# Side-chain edits at a nanobody interface with TnpV

A lone tryptophan, the only one in the target sequence, marks the modelled nanobody site on TnpV, a protein from Bacillota. It lies on a mostly helical surface where methionines and other nonpolar residues are bordered by charged side chains. All structures and binding effects described here are computed, and none is measured.

Target sequence: MKELTYNQVGDYLMPNLKAEEPIFNSRYARMRYNYLKTNYPAHLLALKAKNKLNKHLKTVNQEAMQKIEILMEELLKKQPAPDKETHQMKWVQHMNKLKAQAEEIILKEIIYN

Starting nanobody: EVQLVESGGGVVQPGGSLRLSCAASGFELYEYTMSWVRQAPGKGPEWVSSIFFGRFGILYADSVKGRFTISRDNSKNTLYLQMNSLRPEDTALYYCARDADLDLGGGFDVSSQGTLVTVSS

Modelled complex:
């Protein structure tokens, strides 16, 4: 462990940490990062200090992508899409609706908890 | 920073082929619905093709169906448009665009600057 230096923040000392920068090109990783930054900054700081942030974000994104694909398939079985060749606009509207439903579940269960 | 950078345009004879590429940075293509749009000189934008996030479908405009193929390579984070049997009316500035996070066809929040395709005899 590298030796730490400290800053005063309000009434107490906080360690100076060179935080791991997020390295990601994925949707749910970005959303998870922003959620932690806004709602759980101490937890975010701990992940950065332990060099676990990027692994956590990658894991969360992989879980979210796997789940959304499963949810979309299940929703399509229960609510089949109209024929794409003859009703393209309704097909698009249907797919957007199902994506919104699936993503709401993902956000509640995986990203915003 | 979210960016889309495209390449592969040029001049080709009628009946020829070109492949356009659109490299994405700052986000994963697989997670978003992506589109190709073209704009012929003096005309407004015309939607060409879309590929849904994940594996949920591909759409083409009637004017290009059977001739153009949209695809993506997730390992390179790159979107492609293979254009075959090109016609003079396909002459346009082609650009790729990302749909907004929540919709198919709900408007684009990021686009490339475009690459010119000229089909001339």
């Amino acid at each position: 462990m590298k030796e730490l230096t400290y800053n005063q923040v309000g009434d107490y000392l906080m360690p100076n940490l060179k935080a791991e920068e997020p390295i990601f090109n994925s949707r749910y990783a970005r959303m998870r990062y922003n959620y932690l930054k806004t709602n759980y900054p101490a937890h975010l700081l701990a992940l950065k200090a332990k060099n676990k942030l990027n692994k956590h974000l990658k894991t969360v994104n992989q879980e979210a992508m796997q789940k959304i694909e499963i949810l979309m398939e299940e929703l399509l079985k229960k609510q089949p899409a109209p024929d794409k060749e003859t009703h393209q606009m309704k097909w698009v509207q249907h797919m957007n609706k199902l994506k919104a439903q699936a993503e709401e579940i993902i956000l509640k269960e995986i990203i915003y908890n | 920073e979210v960016q889309l950078v495209e390449s592969g345009g040029g001049v080709v004879q009628p009946g020829g082929s070109l492949r356009l590429s659109c490299a994405a940075s700052g986000f994963e293509l697989y997670e978003y619905t992506m589109s190709w749009v073209r704009q012929a000189p003096g005309k407004g934008p015309e939607w060409v093709s879309s590929i849904f996030f994940g594996r949920f479908g591909i759409l083409y405009a009637d004017s290009v169906k059977g001739r153009f193929t949209i695809s993506r390579d997730n390992s390179k984070n790159t979107l492609y448009l293979q254009m075959n049997s090109l016609r003079p009316e396909d002459t346009a500035l082609y650009y790729c665009a990302r749909d907004a996070d929540l919709d198919l066809g709900g408007g684009f929040d990021v686009s490339s600057q475009g690459t010119l395709v000229t089909v001339s005899s």

Numbering runs sequentially along each chain, without an antibody scheme. The nanobody's first binding loop, CDR1, initially reaches from target Asn25 to Glu69. CDR2 meets target Met72, Trp91 and Met95, while CDR3 lies against target Arg27, Asn96 and Lys99. Each step edits the parent sequence, meaning the best design so far. Residues belong to the binder unless marked as the target's.

## Step 1: Gly102 and Tyr103

CDR3 receives glycine in place of Leu102, which grazes target Arg27 and Glu103, and tyrosine in place of Asp103, which grazes target Asn96. The predicted effect is positive, and both edits are carried forward. Tyr103 packs against target Asn96 and Lys99, while Gly102 only brushes that lysine. The ring plausibly adds packing surface, although neither edit is tested alone.

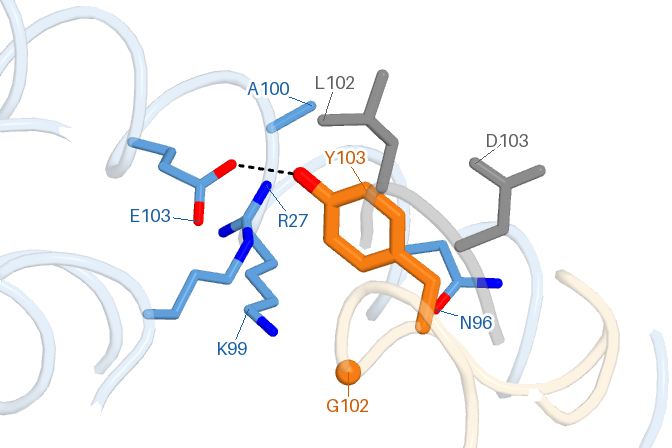
Glycine in place of Leu102 and tyrosine in place of Asp103, with old side chains gray, new ones orange, and target residues including Asn96 and Lys99 blue. These views use one predicted model apiece and draw its polar contacts as dashes; the discussion ignores those that don't recur across predictions.

## Step 2: His52 and Met57

CDR2 takes histidine in place of Phe52, which lightly touches target Met95, and methionine in place of Gly57, which skims target Lys84 and Trp91. The design ranks far lower and is discarded. No reliable pose emerges, so added polarity at 52 and crowding at 57 are only possible causes.

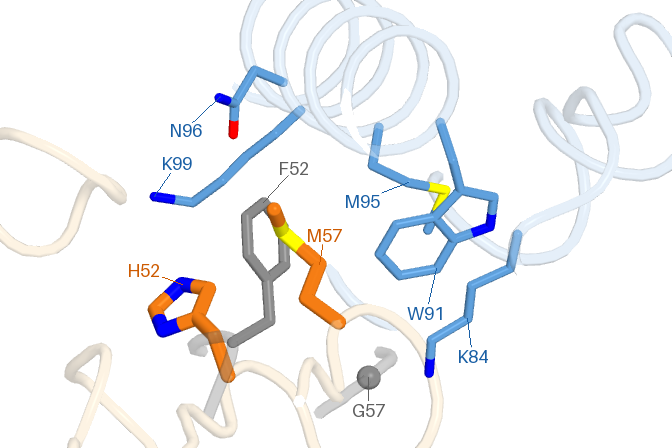
His52 and Met57 edits, with target Lys84, Trp91 and Met95.

## Step 3: Gln102 and Asn104

This step puts glutamine in place of Gly102, beside target Lys99, and asparagine in place of Leu104, which rests on target Val92 and makes a backbone hydrogen bond to target Asn96. The pair is predicted to be tolerated but is not adopted. Gln102 takes over from Tyr103 in packing against target Lys99, and Asn104 holds no lasting contact. New CDR1 contacts with target Asn25 and Ser26 may offset the losses.

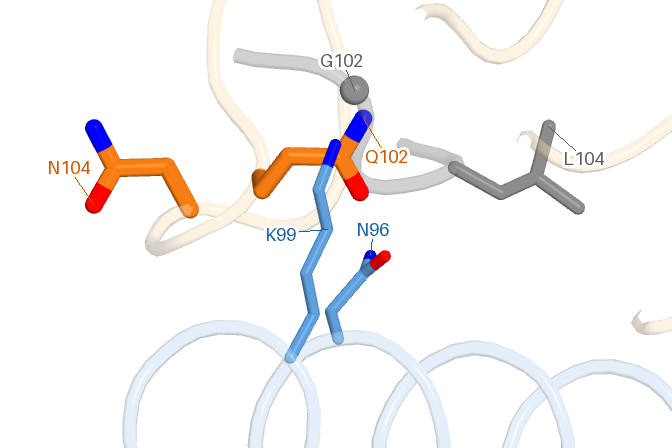
Gln102 and Asn104 edits near target Asn96 and Lys99, with the old binder laid onto the new pose.

## Step 4: Gly30, His56 and Phe59

The edits are glycine in place of Tyr30, histidine in place of Phe56 and phenylalanine in place of Leu59. Tyr30 hydrogen-bonds to target Glu69, Phe56 covers target Glu69, Met72, Leu76 and Met95, and Leu59 meets target Lys84, Gln88 and Trp91. Predicted binding is much weaker, and the parent sequence stands. The binder cannot be placed with confidence. Histidine may be too polar for the methionine-rich patch, but any of the edits could contribute.

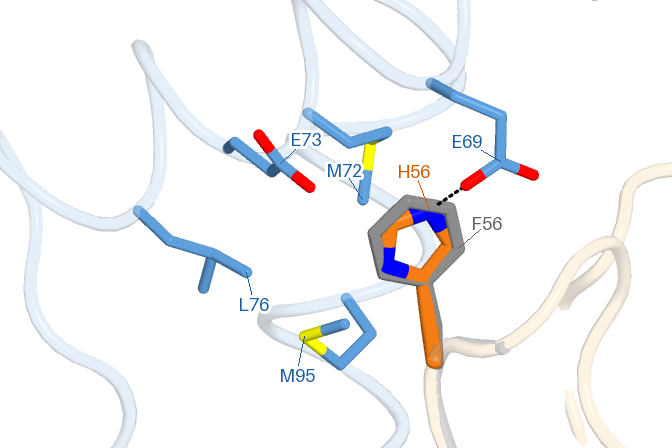
Histidine in place of Phe56, with target Met72, Leu76 and Met95.

## Step 5: Trp32, Ser101 and Leu103

The binder takes tryptophan in place of Tyr32, serine in place of Asp101 and leucine in place of Tyr103. Tyr32 grazes target Ser26 and Arg27, the Asp101 backbone bonds to target Lys99, and Tyr103 lies on target Asn96 and Lys99. The design ranks about level, leaving the parent sequence unchanged. Trp32 packs against target Arg27 and Arg30, and Ser101 makes a backbone hydrogen bond to target Arg27. Leu103 keeps both of tyrosine's partners, suggesting that this packing does not require a ring.

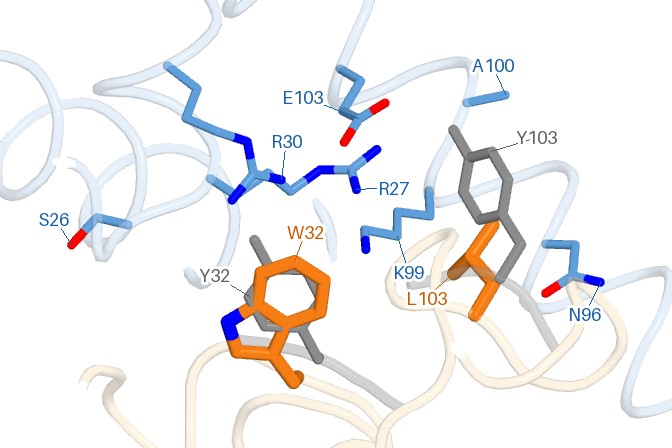
Trp32 and Leu103 edits, with target Arg27, Arg30, Asn96 and Lys99.

## Step 6: Glu57 and Gln59

Glutamate in place of Gly57 accompanies glutamine in place of Leu59. Both old residues touch target Lys84 and Trp91, the glycine only faintly, and Leu59 also meets target Gln88. The pair is predicted to be severely damaging and is dropped. There is no dependable pose, though two polar side chains may be poor neighbors for the target's tryptophan.

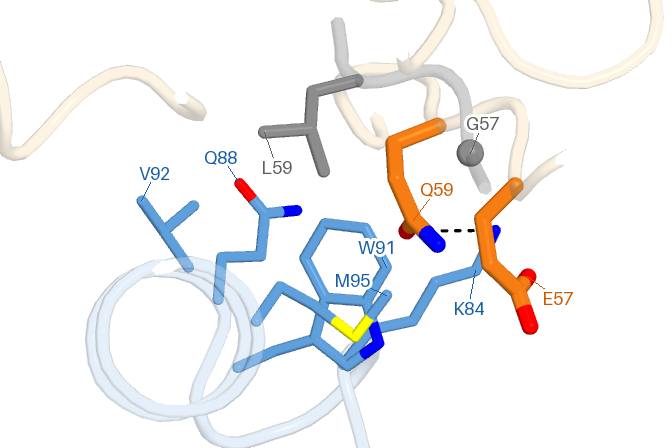
Glu57 and Gln59 edits, with target Lys84, Gln88 and Trp91.

## Step 7: Ser53 and Trp102

Here serine stands in place of Phe53, which sits against target Ile68 and Lys99, and tryptophan in place of Gly102, which brushes target Lys99. The predicted effect is negative, and neither edit is kept. The pose is uncertain. Serine presumably cannot replace the ring's nonpolar surface, and tryptophan may crowd CDR3.

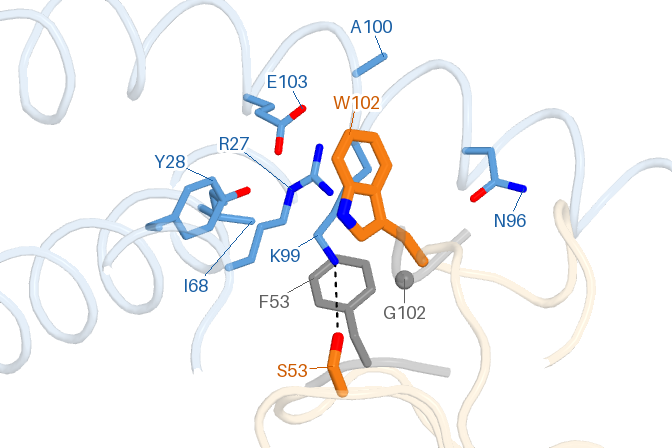
Ser53 and Trp102 edits, with target Arg27, Ile68 and Lys99.

## Step 8: Met52, Thr58 and Leu105

This step combines methionine in place of Phe52, threonine in place of Ile58 and leucine in place of Gly105. Phe52 grazes target Met95, the Ile58 backbone bonds to target Lys84, and Gly105 has no stable partner. Predicted binding is stronger, and all three edits enter the parent sequence.

Met52 now packs against target Met95, Thr58 keeps the backbone bond, and Leu105 has no steady contact in this model. Leu59 gains target Val92, and Leu104 gains target Trp91. Flexible methionine may fit this nonpolar surface better than a rigid ring, but its contribution is not isolated.

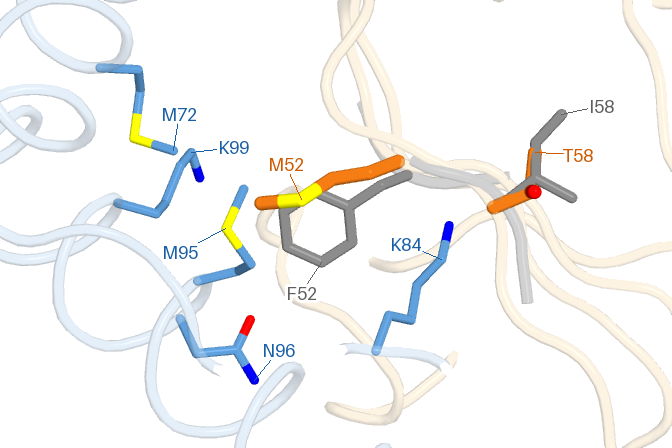
Met52 and Thr58 edits, with target Lys84 and Met95.

## Step 9: Ala33, Gly55 and Arg103

The edits are alanine in place of Thr33, glycine in place of Arg55 and arginine in place of Tyr103. Thr33 has no steady partner, while Arg55 forms salt bridges with target Glu69 and Glu73. Tyr103 covers target Asn96, Lys99 and Ala100 and hydrogen-bonds to target Glu103. The predicted effect is roughly neutral, so the parent sequence stays.

Ala33 and Gly55 make no lasting contact, and Arg103 only skims the target, while Phe53 gains target Met72. The lost salt bridges may be worth little, as is common for charge pairs exposed to water.

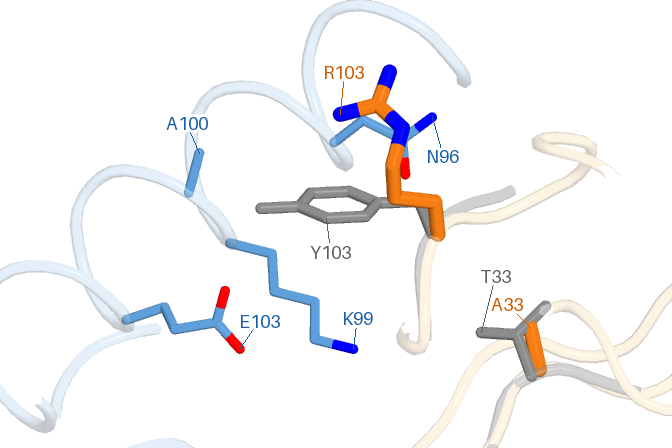
Ala33 and Arg103 edits, with target Asn96, Lys99 and Glu103.

## Step 10: Asp52, Tyr100 and Gln101

The binder receives aspartate in place of Met52, tyrosine in place of Ala100 and glutamine in place of Asp101. Met52 rests on target Met95, Ala100 grazes target Arg27, and Asp101 forms a salt bridge with that arginine and a backbone bond to target Lys99. The set is computed to be highly unfavorable and is rejected. Asp52 and Tyr100 find no stable partner, Gln101 touches target Arg27 without the charge pair, and Tyr30 and Phe53 lose contacts. A carboxylate facing the target's methionine is a likely cost.

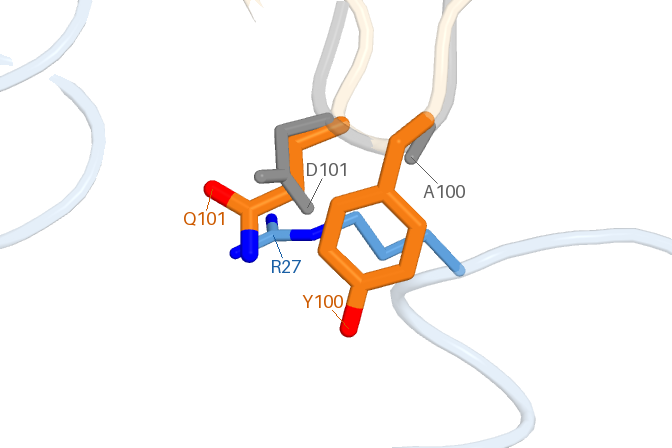
Tyr100 and Gln101 edits, with target Arg27.

## Step 11: Glu57 and Pro103

Glutamate in place of Gly57 returns, now with proline in place of Tyr103. Gly57 skims target Lys84 and Trp91, and Tyr103 lies along the target helix from Asn96 to Glu103. The design ranks far lower and is set aside. Glu57 packs against both of glycine's neighbors and gains a salt bridge to target Lys84, but Pro103 merely grazes target Ala100. Phe53 loses target Ile68, and Phe56 loses target Leu76. The new charge pair apparently cannot repay the lost packing.

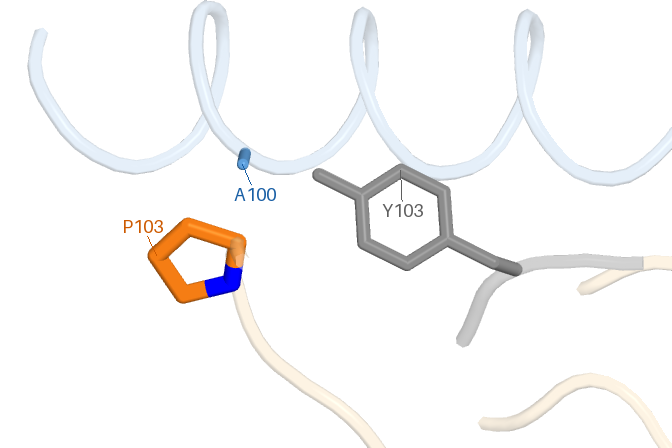
Proline in place of Tyr103 near target Ala100, with the old binder laid onto the new pose.

## Step 12: Leu32 and Arg56

This step puts leucine in place of Tyr32, which packs against target Arg27 and bonds to its backbone, and arginine in place of Phe56, which covers target Glu69, Met72, Glu73, Leu76 and Met95. Predicted binding is much weaker, and the edits are dropped. Leu32 loses steady contact. Arg56 pairs with target Glu69 and keeps both methionines but no longer reaches target Glu73 or Leu76, suggesting that charge substitutes poorly for the ring.

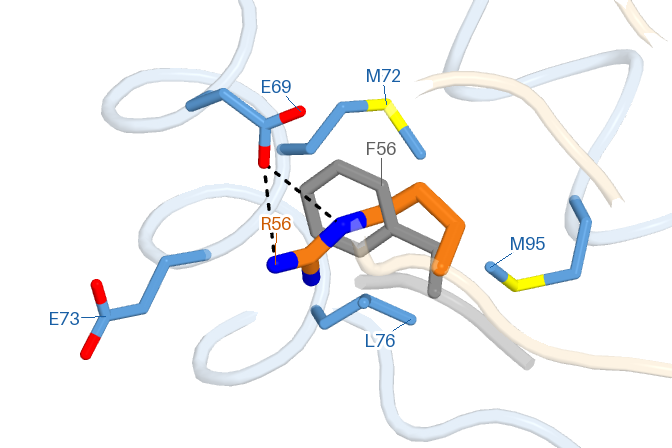
Arginine in place of Phe56, with target Glu69, Met72 and Met95.

## Step 13: Lys56 and Tyr101

Lysine in place of Phe56, on the patch around target Met72, comes with tyrosine in place of Asp101, the salt-bridge partner of target Arg27. The predicted effect is negative, and the parent sequence is retained. Lys56 shifts toward target Lys84 and Trp91, keeping only target Met95 from the old patch. Tyr101 touches target Arg27 without a salt bridge, and Tyr30 loses target Glu69. Uncovering the patch probably contributes.

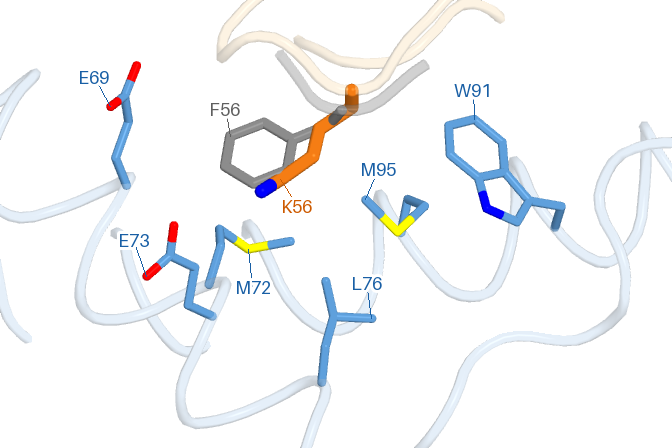
Lysine in place of Phe56, with target Met72, Trp91 and Met95.

## Step 14: Ala32 and Asp55

The edits are alanine in place of Tyr32, which lies on target Arg27 and bonds to its backbone, and aspartate in place of Arg55, which pairs with target Glu69 and Glu73. The combination is predicted to be advantageous and becomes the parent sequence.

Neither new residue holds a steady contact, but Val2, Gly26 and Phe27 now engage target Asn25. A smaller residue at 32 may let CDR1 settle against that target loop. The contacts do not explain why an acid is acceptable at a position that previously paired with glutamates.

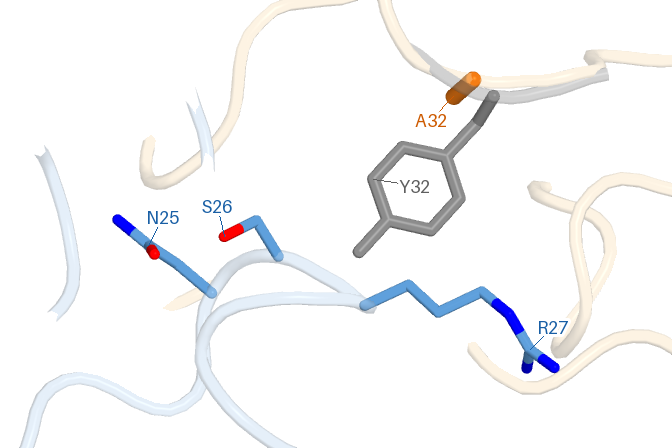
Alanine in place of Tyr32, with target Asn25, Ser26 and Arg27.

## Step 15: Tyr32, Leu56 and Ser103

The binder takes tyrosine in place of Ala32, leucine in place of Phe56 and serine in place of Tyr103. Ala32 has no stable partner, Phe56 spans the patch around target Met72, and Tyr103 covers target Asn96, Lys99 and Ala100. The set is computed to be strongly unfavorable and is not kept. Tyr32 regains target Arg27, but Leu56 reaches only target Met72, and Ser103 just brushes target Asn96. Both smaller side chains likely leave useful surface uncovered.

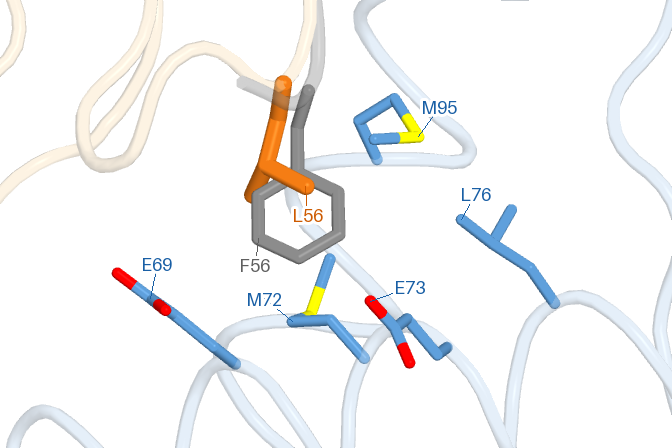
Leucine in place of Phe56, with target Met72, Leu76 and Met95.

## Step 16: Glu102 and Trp105

CDR3 receives glutamate in place of Gly102, beside target Lys99, and tryptophan in place of Leu105, which by now rests on target Met89 and Val92. The design ranks far lower, so the parent sequence holds. Without a trustworthy pose the cause is unresolved. Tryptophan may be too bulky, or the acid may be repelled by target Glu103.

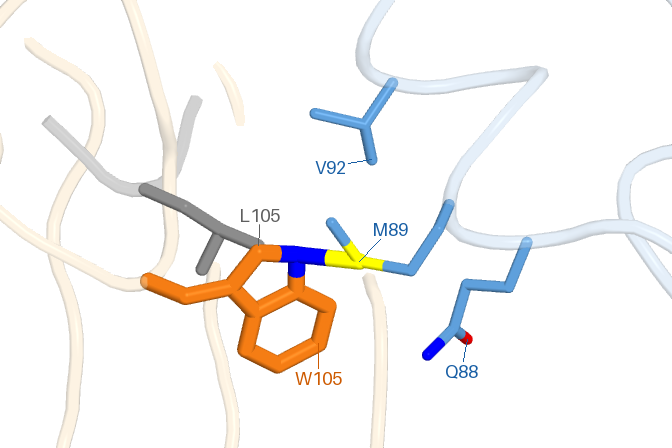
Tryptophan in place of Leu105, with target Gln88, Met89 and Val92.

## Step 17: Gln31 and Pro101

Glutamine in place of Glu31 accompanies proline in place of Asp101. Glu31 hydrogen-bonds to target Asn61 and touches target Met65, while Asp101 pairs with target Arg27 and bonds through its backbone to target Lys99. Predicted binding is weaker, and neither edit is adopted. Both new residues keep the same partners, but the salt bridge disappears, Phe27 loses target Asn25, and Met52 loses target Lys99. Removing two acids near the target's arginine, or stiffening CDR3, may be responsible.

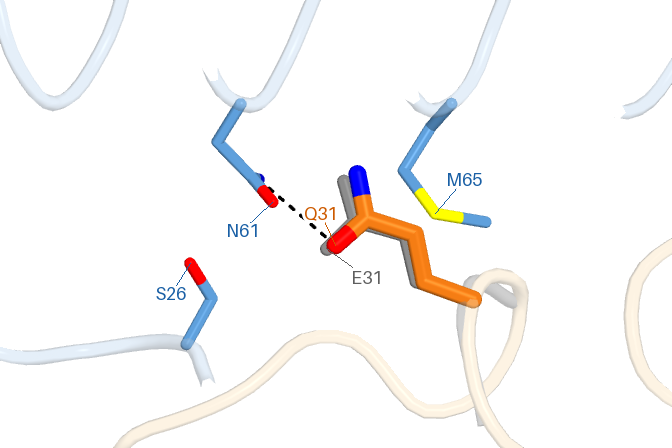
Glutamine in place of Glu31, with target Ser26, Asn61 and Met65.

## The resulting design

The best design combines the edits of steps 1, 8 and 14. It ranks far higher than the start, and its interface is predicted with confidence.

Final nanobody: EVQLVESGGGVVQPGGSLRLSCAASGFELYEATMSWVRQAPGKGPEWVSSIMFGDFGTLYADSVKGRFTISRDNSKNTLYLQMNSLRPEDTALYYCARDADGYLLGGFDVSSQGTLVTVSS

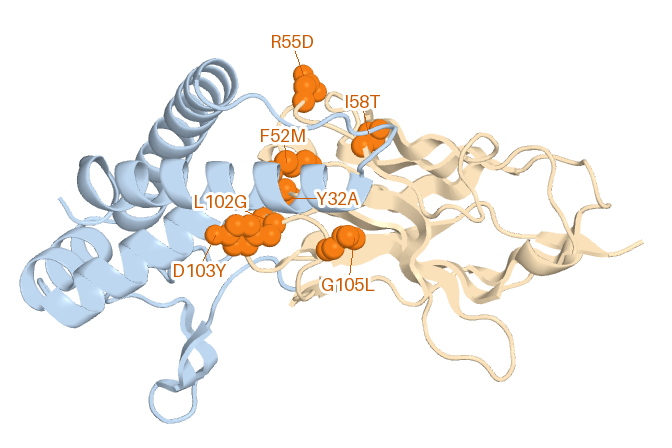
The final complex, with the target pale blue, the binder pale orange, and side chains that differ from the start as orange spheres.

## What the predictions favor

The predictions favor broad nonpolar packing on the target's helices. Phe56 covers the patch around target Met72, Leu76 and Met95, and every design replacing it ranks lower, though each also carries other edits. Flexible, nonpolar Met52 on target Met95, aromatic Phe53 on target Ile68 and aliphatic Leu59 on target Trp91 extend that surface. In CDR3, tyrosine or leucine at 103 packs along target Asn96 and Lys99, while Leu104 and Leu105 gather around target Val92.

At the rim, the favored design pairs Tyr30 with target Glu69, Glu31 with target Asn61 and Asp101 with target Arg27, although serine at 101 is tolerated in one combination. Small Ala32 accompanies added contact with target Asn25, and position 55 needs no positive charge.

As far as grouped edits can show, the choices to avoid are polar residues at 52, 53 and 59, charged or smaller residues at 56, replacement of Gly57, proline or serine at 103, and tryptophan at 102 or 105. Where a new salt bridge comes at the expense of nonpolar packing, the predictions favor keeping the packing.